The target is a PaaI family thioesterase.

Target sequence: MGIRILEATPDRVTCEWDVSDKHHQSYGIVHGGVHSGVVETIASLGAALAARPRRVVGLENSTSFIRAIRTGRLHAEALPITRGRTTQVWEASIRDEHEHLVALGRVRLLCLDAERPLG

Starting nanobody binder, numbered sequentially along the chain: QVQLQESGGGLVQAGGSLRLSCAASGRTSDVFQMGWFRQAPGKEREFVATIYTFNDNTYYTDSVKGRFTISRDNAKNTVYLQMNSLKPDDTAVYYCAAALNVRLGDLLPSDIAYWGQGTQVTVSS

Predicted structure:
């Protein structure tokens, strides 16, 4: 699944993608894991841009799946709630082409020292 | 401009291991995703593994899951592919790749802004 990053700054990350059959679960609707994955990705990117040169790791991803969707283009936006020295919280929303809310997630991230390896 | 330099290819017996390295230099701050592709003779270049530079999350094609591990050394701007339990079907030229955008799941050749020169991996039976 390719997402197209439209904006990426420390204050806002936006992206879009097209829903396809690959994203469907049983009953022909999009798998919730897809939405959680996008939420984490754009929140992490925003947090990393804000924390440069430090790296970030996700601590918690709480995503609510609001509206089932089968086809169409989805648009996602991540905005910071807090950008602390050690942790950040970002909120990301996913909307369909009619601006109906499809999913809403909150991601808490840990900012690591730039010299510390991950993993 | 980003330059990618690969190393670590070679000849190995089936069941063996190799570790590929890809050193990135130049303007790397805009590279959001790196990965490995491979191309066997007469086949299209296919995705192997990817890592996101901002959080080090990874994704693998199904045929290498559990056998290959992609990792990154931030201080050296280097990406690694540890290949274990190698099979003759893994024989290919392996290419390091860098993207200026993000793709979740299988990375496509069309997503790639910069390619390495390729390194040959040959797995004998």
């Amino acid at each position: 699944m390719g997402i197209r990053i439209l904006e990426a700054t420390p204050d806002r990350v936006t992206c879009e993608w097209d829903v396809s059959d690959k994203h469907h679960q049983s009953y022909g609707i999009v798998h919730g894991g897809v939405h959680s994955g996008v939420v984490e990705t754009i929140a992490s990117l925003g947090a990393a841009l804000a924390a440069r040169p430090r790296r970030v790791v996700g601590l918690e991803n709480s995503t609510s799946f609001i509206r089932a969707i089968r086809t169409g283009r989805l648009h996602a936006e991540a905005l910071p709630i807090t950008r602390g020295r050690t942790t950040q919280v970002w909120e990301a929303s996913i909307r369909d082409e009619h601006e109906h809310l499809v999913a809403l997630g909150r991601v808490r991230l840990l900012c690591l020292d730039a010299e510390r390896p991950l993993g | 401009q980003v330059q990618l330099q690969e190393s670590g290819g070679g000849l190995v017996q089936a069941g063996g291991s190799l570790r590929l390295s890809c050193a990135a230099s130049g303007r790397t701050s805009d590279v959001f995703q790196m990965g490995w592709f491979r191309q066997a003779p007469g086949k299209e270049r296919e995705f192997v593994a990817t890592i996101y530079t901002f959080n080090d999350n990874t994704y693998y094609t199904d045929s290498v899951k559990g056998r290959f591990t992609i990792s990154r050394d931030n201080a050296k701007n280097t990406v690694y592919l540890q290949m274990n339990s190698l099979k003759p079907d893994d024989t290919a030229v392996y290419y390091c790749a860098a993207a200026l955008n993000v793709r979740l799941g299988d990375l496509l050749p069309s997503d790639i802004a910069y390619w390495g020169q390729g390194t040959q991996v040959t797995v004998s039976s």

All structures and binding effects described here are computed predictions, and none has been measured.

What does p.Leu104Gln do in the binder's CDR3 loop?

Result: Predicted affinity is much lower than for the starting design, which remains the baseline. Leu104 rests against target Met1, Val38 and Thr41 and forms a backbone hydrogen bond with Met1. The glutamine variant cannot be placed reliably on the target, suggesting that a polar amide is poorly suited to this largely nonpolar patch.

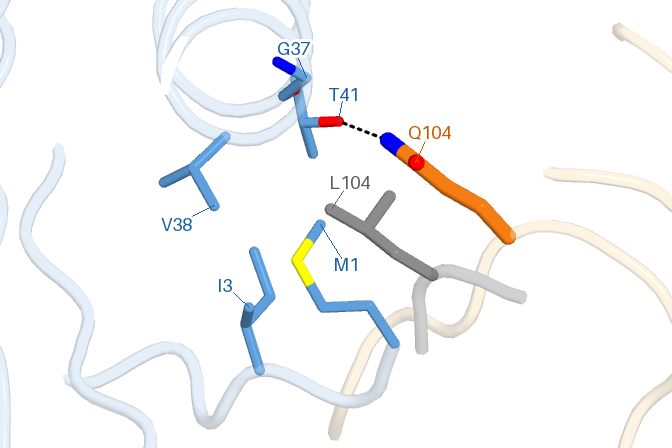
The p.Leu104Gln replacement, with the old side chain gray, the new one orange, and target Met1, Ile3, Val38 and Thr41 blue. Here and below, any dashes link polar atoms that lie close in one sampled model; the description keeps to bonds found in a majority of the models.

How does p.Phe54Ile in CDR2 fare?

Result: The modelled interface deteriorates sharply. Phe54 lies against Thr41, Ser44 and Leu45 on a target helix, while the variant has no dependable binding arrangement. Isoleucine is also hydrophobic, so the ring's size and flat shape probably matter.

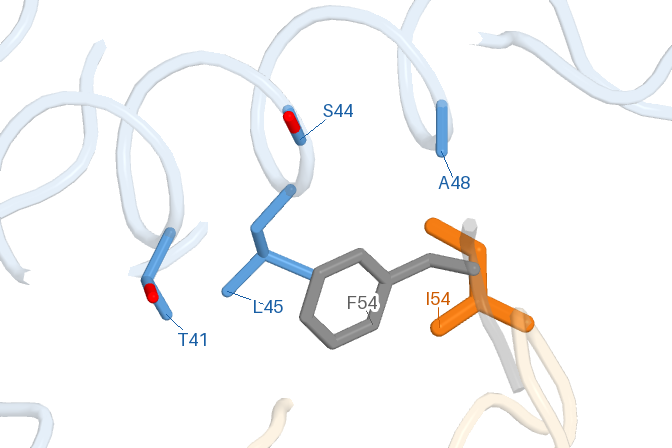
The p.Phe54Ile replacement beside target Thr41, Ser44, Leu45 and Ala48.

What happens with p.Asn55Arg/p.Leu104Phe, in CDR2 and CDR3?

Result: Computed binding goes up greatly, and this variant becomes the baseline. Binder Asn55 touches target Ser44, whereas the longer, positive arginine forms a salt bridge with target Glu40. Phe104 keeps the leucine's contacts and adds target Ile3. Elsewhere, binder Phe32 gains target Ile5 and Ala8, and binder Ser29 loses a backbone hydrogen bond to target Arg52. Charge pairing and broader packing may both help, but this variant cannot separate them.

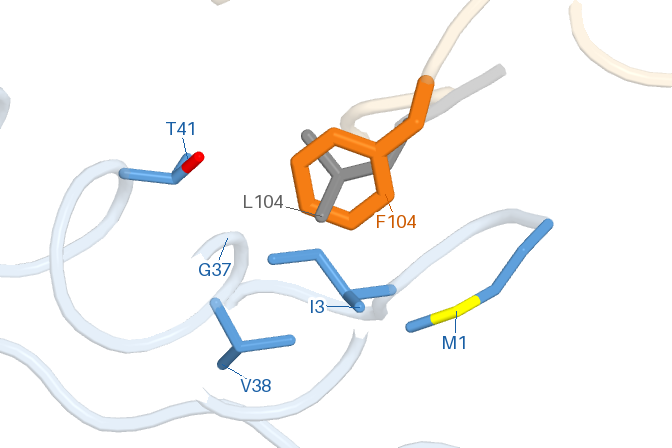
The p.Leu104Phe replacement among target Met1, Ile3, Gly37, Val38 and Thr41.

What is the effect of p.Phe32Ile in CDR1?

Result: Predicted affinity is far lower. Phe32 spans target Ile5, Ala8 and Leu45, but isoleucine reaches only Leu45. The ring seems necessary to bridge the target's strand and helix, and a new contact between binder Val102 and target Thr41 does not compensate.

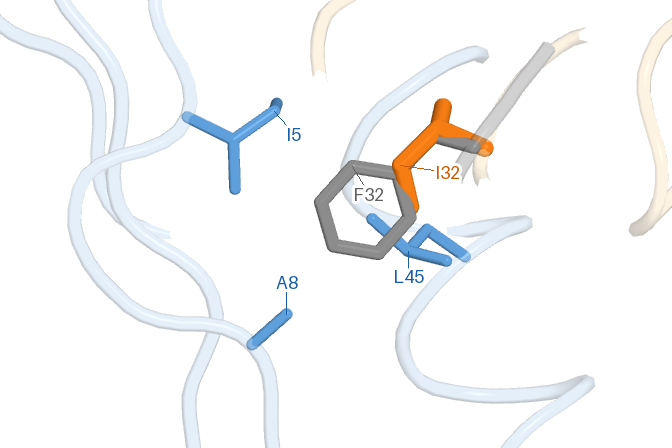
The p.Phe32Ile replacement with target Ile5, Ala8 and Leu45.

How does p.Val102Ile in CDR3 compare with the baseline?

Result: The modelled interface improves, and Ile102 is carried forward. It keeps valine's backbone hydrogen bond to target Ile3 and its packing against Ile3 and Ile5, and also reaches target Thr41. Binder Arg55 gains a hydrogen bond to target Ser44. The extra carbon plausibly fills spare room while preserving the branched shape that suits an extended backbone.

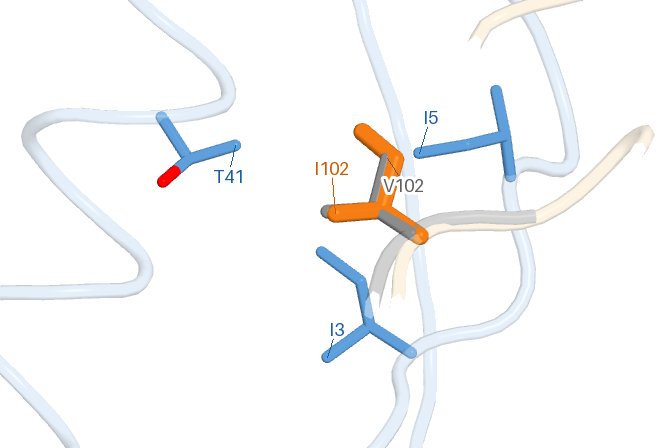
The p.Val102Ile replacement next to target Ile3, Ile5 and Thr41.

What follows from p.Ile102Val/p.Phe104Val, both in CDR3?

Result: Computed binding goes down steeply. The baseline residues together cover target Met1, Ile3, Ile5, Val38 and Thr41, and with two valines the binder's placement becomes uncertain. An earlier baseline accommodates Val102, which makes the shrinkage at 104 the likelier cause, though it is not tested alone.

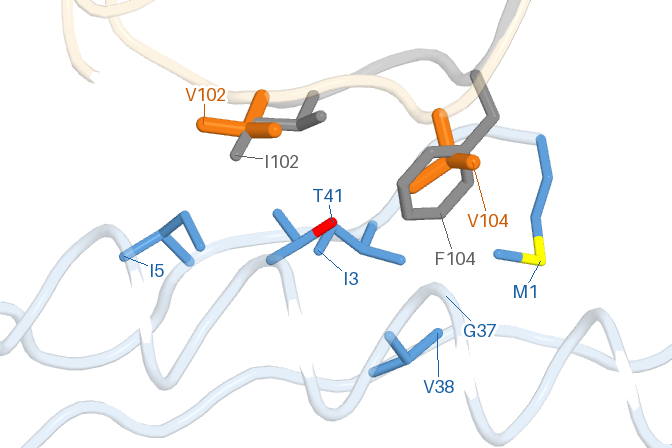
The p.Ile102Val/p.Phe104Val replacements with target Met1, Ile3, Ile5, Val38 and Thr41.

What does p.Ser29Leu do in CDR1?

Result: Predicted affinity is much lower. Ser29 has no consistent target contact in this baseline, yet the leucine variant yields no reliable complex. The contacts do not explain this, although a bulkier residue might disturb the loop's shape.

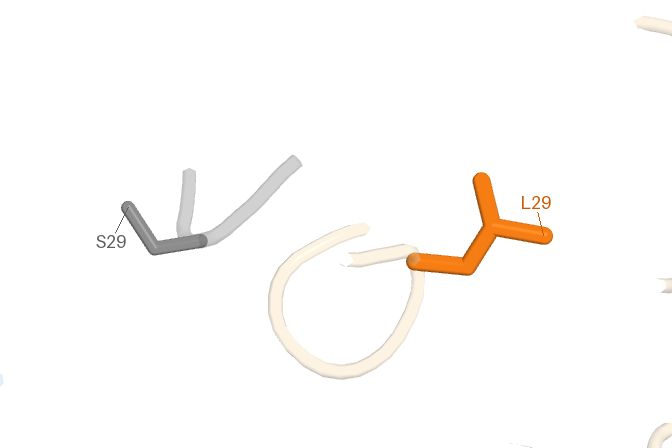
The p.Ser29Leu variant laid onto the baseline's pose, with no target residue near enough to draw.

How does the design respond to p.Arg103His in CDR3?

Result: The modelled interface deteriorates severely. Arg103 lies against target Met1, while histidine meets target Gly2 instead. Nearby, binder Asn101 picks up target Ile3 but loses its hydrogen bond to the backbone of target Ile5. The shorter ring may shift how the loop sits along this strand.

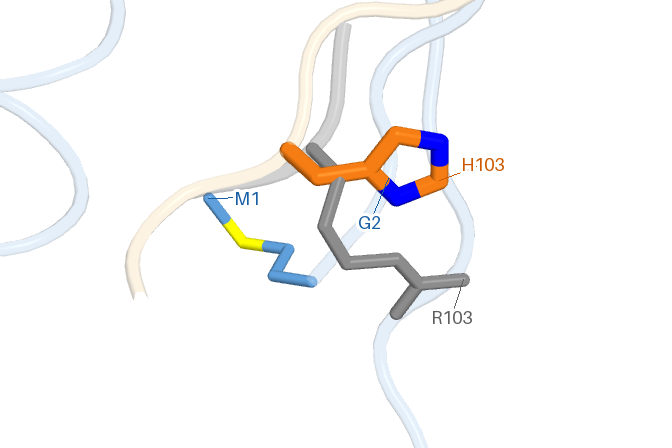
The p.Arg103His replacement beside target Met1 and Gly2.

What happens with p.Phe32Gln/p.Leu100Phe, in CDR1 and CDR3?

Result: Computed binding goes down by a wide margin. In the baseline, Phe32 covers target Ile5, Ala8 and Leu45, and Leu100 only grazes Ile5. The variant's position is too uncertain to assign contacts. A polar residue facing that hydrophobic patch is a plausible cause, but added bulk at 100 could contribute.

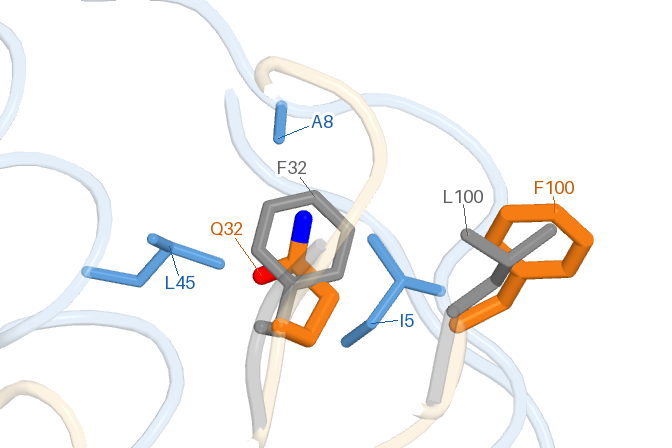
The p.Phe32Gln/p.Leu100Phe variant laid onto the baseline's pose, with target Ile5, Ala8 and Leu45.

What is the effect of p.Asn101Gln in CDR3?

Result: Predicted affinity is lower. Both amides touch target Arg4, but only asparagine hydrogen bonds to the backbone of target Ile5. Glutamine's extra carbon probably carries the amide out of position.

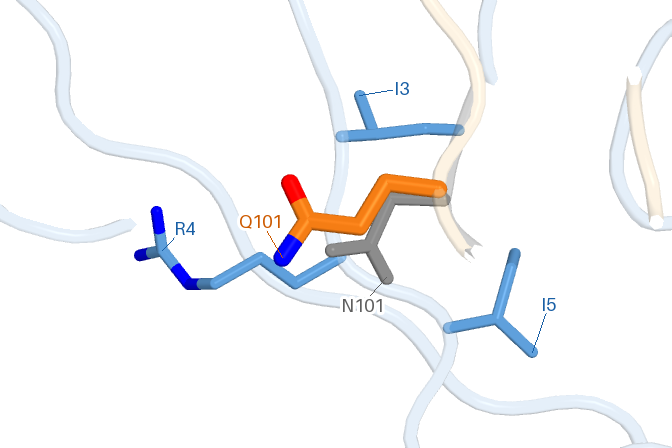
The p.Asn101Gln replacement alongside target Ile3, Arg4 and Ile5.

How does p.Asn101Asp fare at the same position?

Result: Computed binding goes down. Aspartate keeps both the contact with target Arg4 and a hydrogen bond to the target Ile5 backbone, so the contacts leave the decline unexplained. One possibility is the cost of partly shielding a charged group from water.

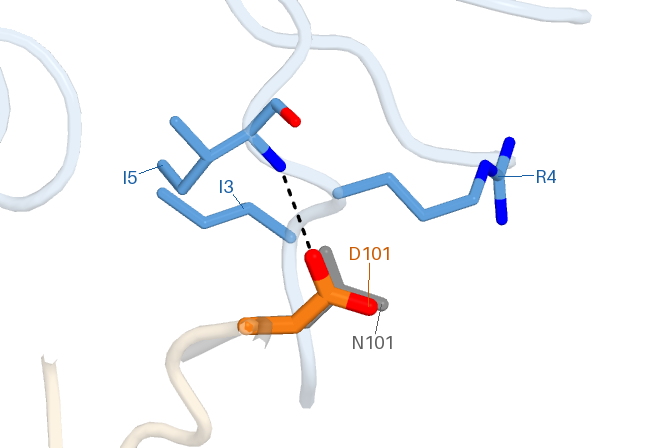
The p.Asn101Asp replacement with target Ile3, Arg4 and Ile5.

What does p.Phe54His do in CDR2?

Result: The modelled interface deteriorates greatly. Histidine retains target Ser44 and Leu45 but loses the phenylalanine's contact with Thr41. Taken with the isoleucine variant, this suggests that the helix surface favors a ring that is both large and nonpolar.

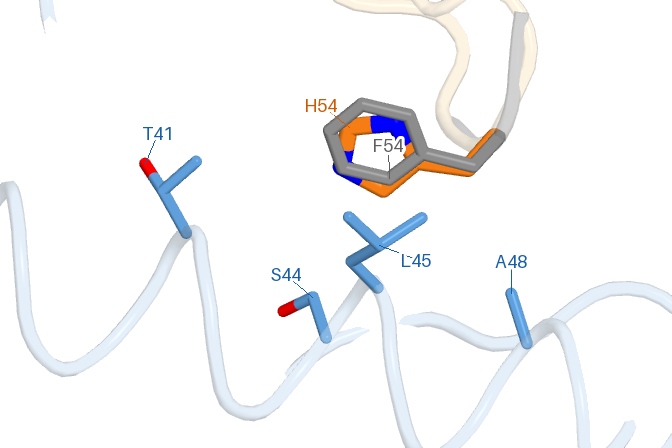
The p.Phe54His replacement facing target Thr41, Ser44, Leu45 and Ala48.

How does p.Arg103Met in CDR3 compare with the baseline?

Result: This variant has lower predicted affinity. Methionine keeps the contact with target Met1 and adds Gly2. As with histidine here, binder Asn101 gains target Ile3 and loses its hydrogen bond to target Ile5. A long, flexible chain seems a closer substitute than a ring, but arginine may be better at holding the loop in place.

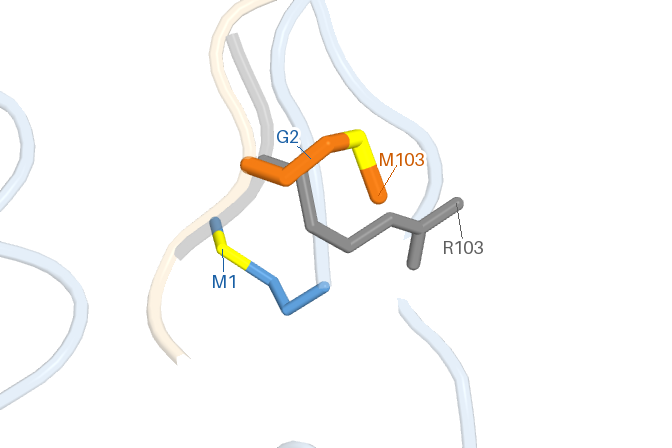
The p.Arg103Met replacement next to target Met1 and Gly2.

What follows from p.Phe32Gly in CDR1?

Result: Computed binding goes down sharply. Glycine removes the side chain that covers target Ile5, Ala8 and Leu45, and no trustworthy arrangement of the complex emerges. Lost hydrophobic coverage would fit all the replacements at 32, and glycine may also loosen the loop.

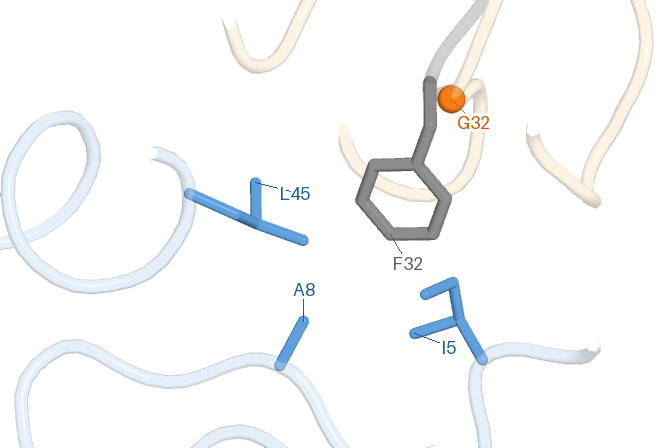
The p.Phe32Gly variant laid onto the baseline's pose, near target Ile5, Ala8 and Leu45.

What happens with p.Ile102Phe in CDR3?

Result: Predicted affinity is far lower. Phenylalanine keeps the contacts with target Ile3, Ile5 and Thr41, including the backbone bond, but other interactions change. Binder Phe104 loses its packing and backbone bond with target Met1, and binder Arg55 loses its bond to target Ser44. Binder Asn101 gains target Ile3, and binder Arg103 bonds to the Met1 backbone, without making up the difference. The ring appears too bulky to fit without displacing its neighbors.

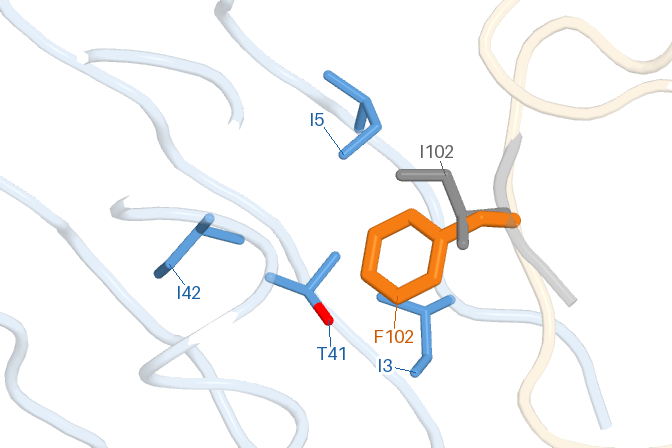
The p.Ile102Phe replacement among target Ile3, Ile5, Thr41 and Ile42.

What is the effect of p.Arg55Ser/p.Leu100Thr, in CDR2 and CDR3?

Result: Computed binding is essentially unchanged, and the baseline stays. Serine gives up the salt bridge to target Glu40 and the hydrogen bond to target Ser44, and only brushes the target's own Arg55 and Val56. Thr100, like leucine, hardly reaches target Ile5. The contacts do not show why these losses cost so little; the two replacements might offset each other.

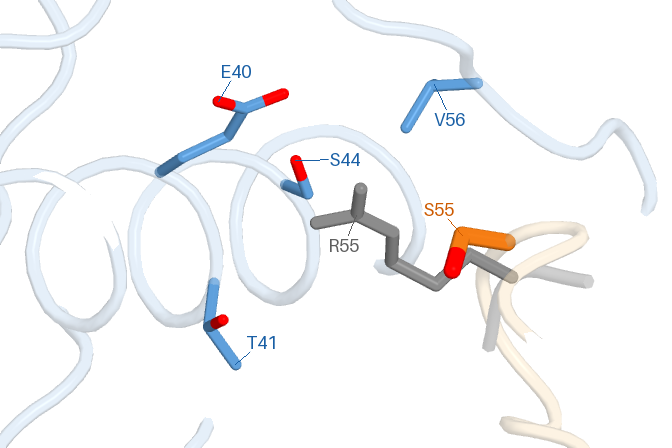
The binder's p.Arg55Ser replacement with target Glu40, Thr41, Ser44 and Val56.

How does p.Arg55Asn in CDR2 fare?

Result: The modelled interface deteriorates. Asparagine only skims target Ser44 and Val56, losing the Glu40 salt bridge and Ser44 hydrogen bond, and binder Phe104 loses target Val38. This isolates an advantage of arginine over the starting asparagine. Its polar contacts may be the reason, though the serine-containing variant suggests they are not indispensable.

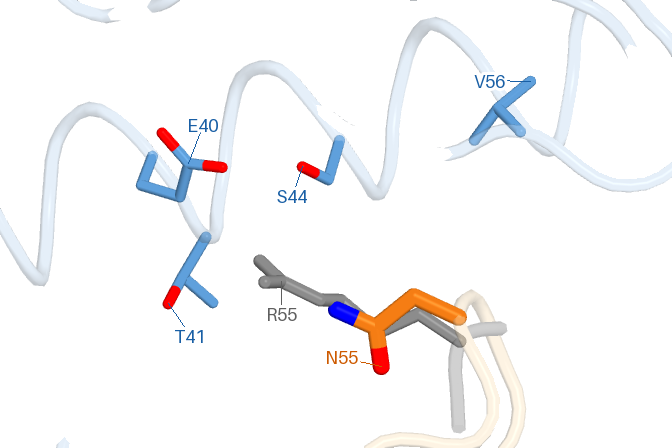
The binder's p.Arg55Asn replacement beside target Glu40, Thr41, Ser44 and Val56.

What does p.Tyr52Phe do in CDR2?

Result: Predicted affinity is higher, and this variant becomes the baseline. Tyr52 has no consistent target contact, while phenylalanine lightly touches target Thr41. Binder Ile102, Arg103 and Phe104 lose contact with target Thr41, Met1 and Val38, respectively, so the contacts do not account for the gain. Removing the hydroxyl may make the ring easier to bury.

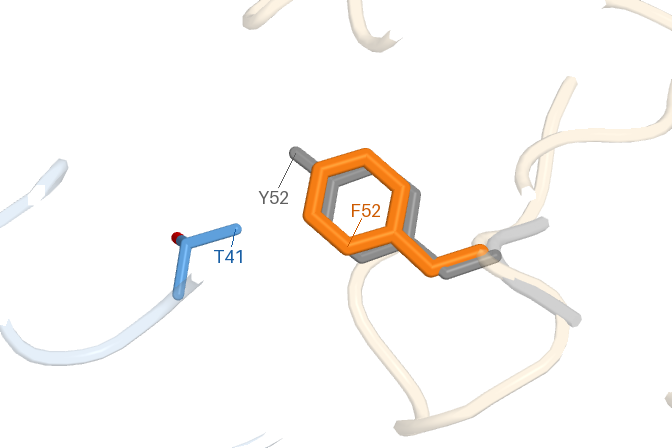
The p.Tyr52Phe replacement near target Thr41.

The best design overall carries p.Tyr52Phe/p.Asn55Arg/p.Val102Ile/p.Leu104Phe. Its predicted affinity is much higher than the starting design's, and its interface is modelled with confidence.

Final sequence: QVQLQESGGGLVQAGGSLRLSCAASGRTSDVFQMGWFRQAPGKEREFVATIFTFRDNTYYTDSVKGRFTISRDNAKNTVYLQMNSLKPDDTAVYYCAAALNIRFGDLLPSDIAYWGQGTQVTVSS

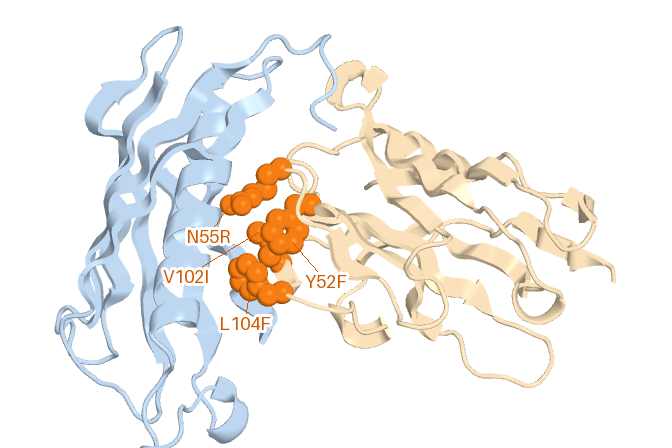
The whole final complex, with the target pale blue, the binder pale orange, and side chains that differ from the start as orange spheres.

What does this target want from a binder?

The predictions favor hydrophobic coverage of the target's N-terminal strand and the neighboring helix. Three binder rings supply much of it: Phe32 on target Ile5, Ala8 and Leu45, Phe54 on target Thr41, Ser44 and Leu45, and Phe104 on target Met1, Ile3 and Thr41. CDR3 also pairs with the target backbone through positions 102 and 104. At 102, isoleucine does better than the smaller valine and far better than the larger phenylalanine.

Around this core, the models prefer binder Asn101 for its reach and neutral amide, arginine at 103, and phenylalanine over tyrosine at 52. Binder Arg55 pairs with target Glu40 and outperforms asparagine, although serine together with Thr100 does about as well. Binder Asp56 pairs with target Arg55, but its contribution is untested.

The predictions argue against smaller or more polar side chains at binder positions 32, 54 and 104, a bulky ring at 102, a longer or charged residue at 101, histidine or methionine at 103, and leucine at 29, even though that position has no steady contact in the best design.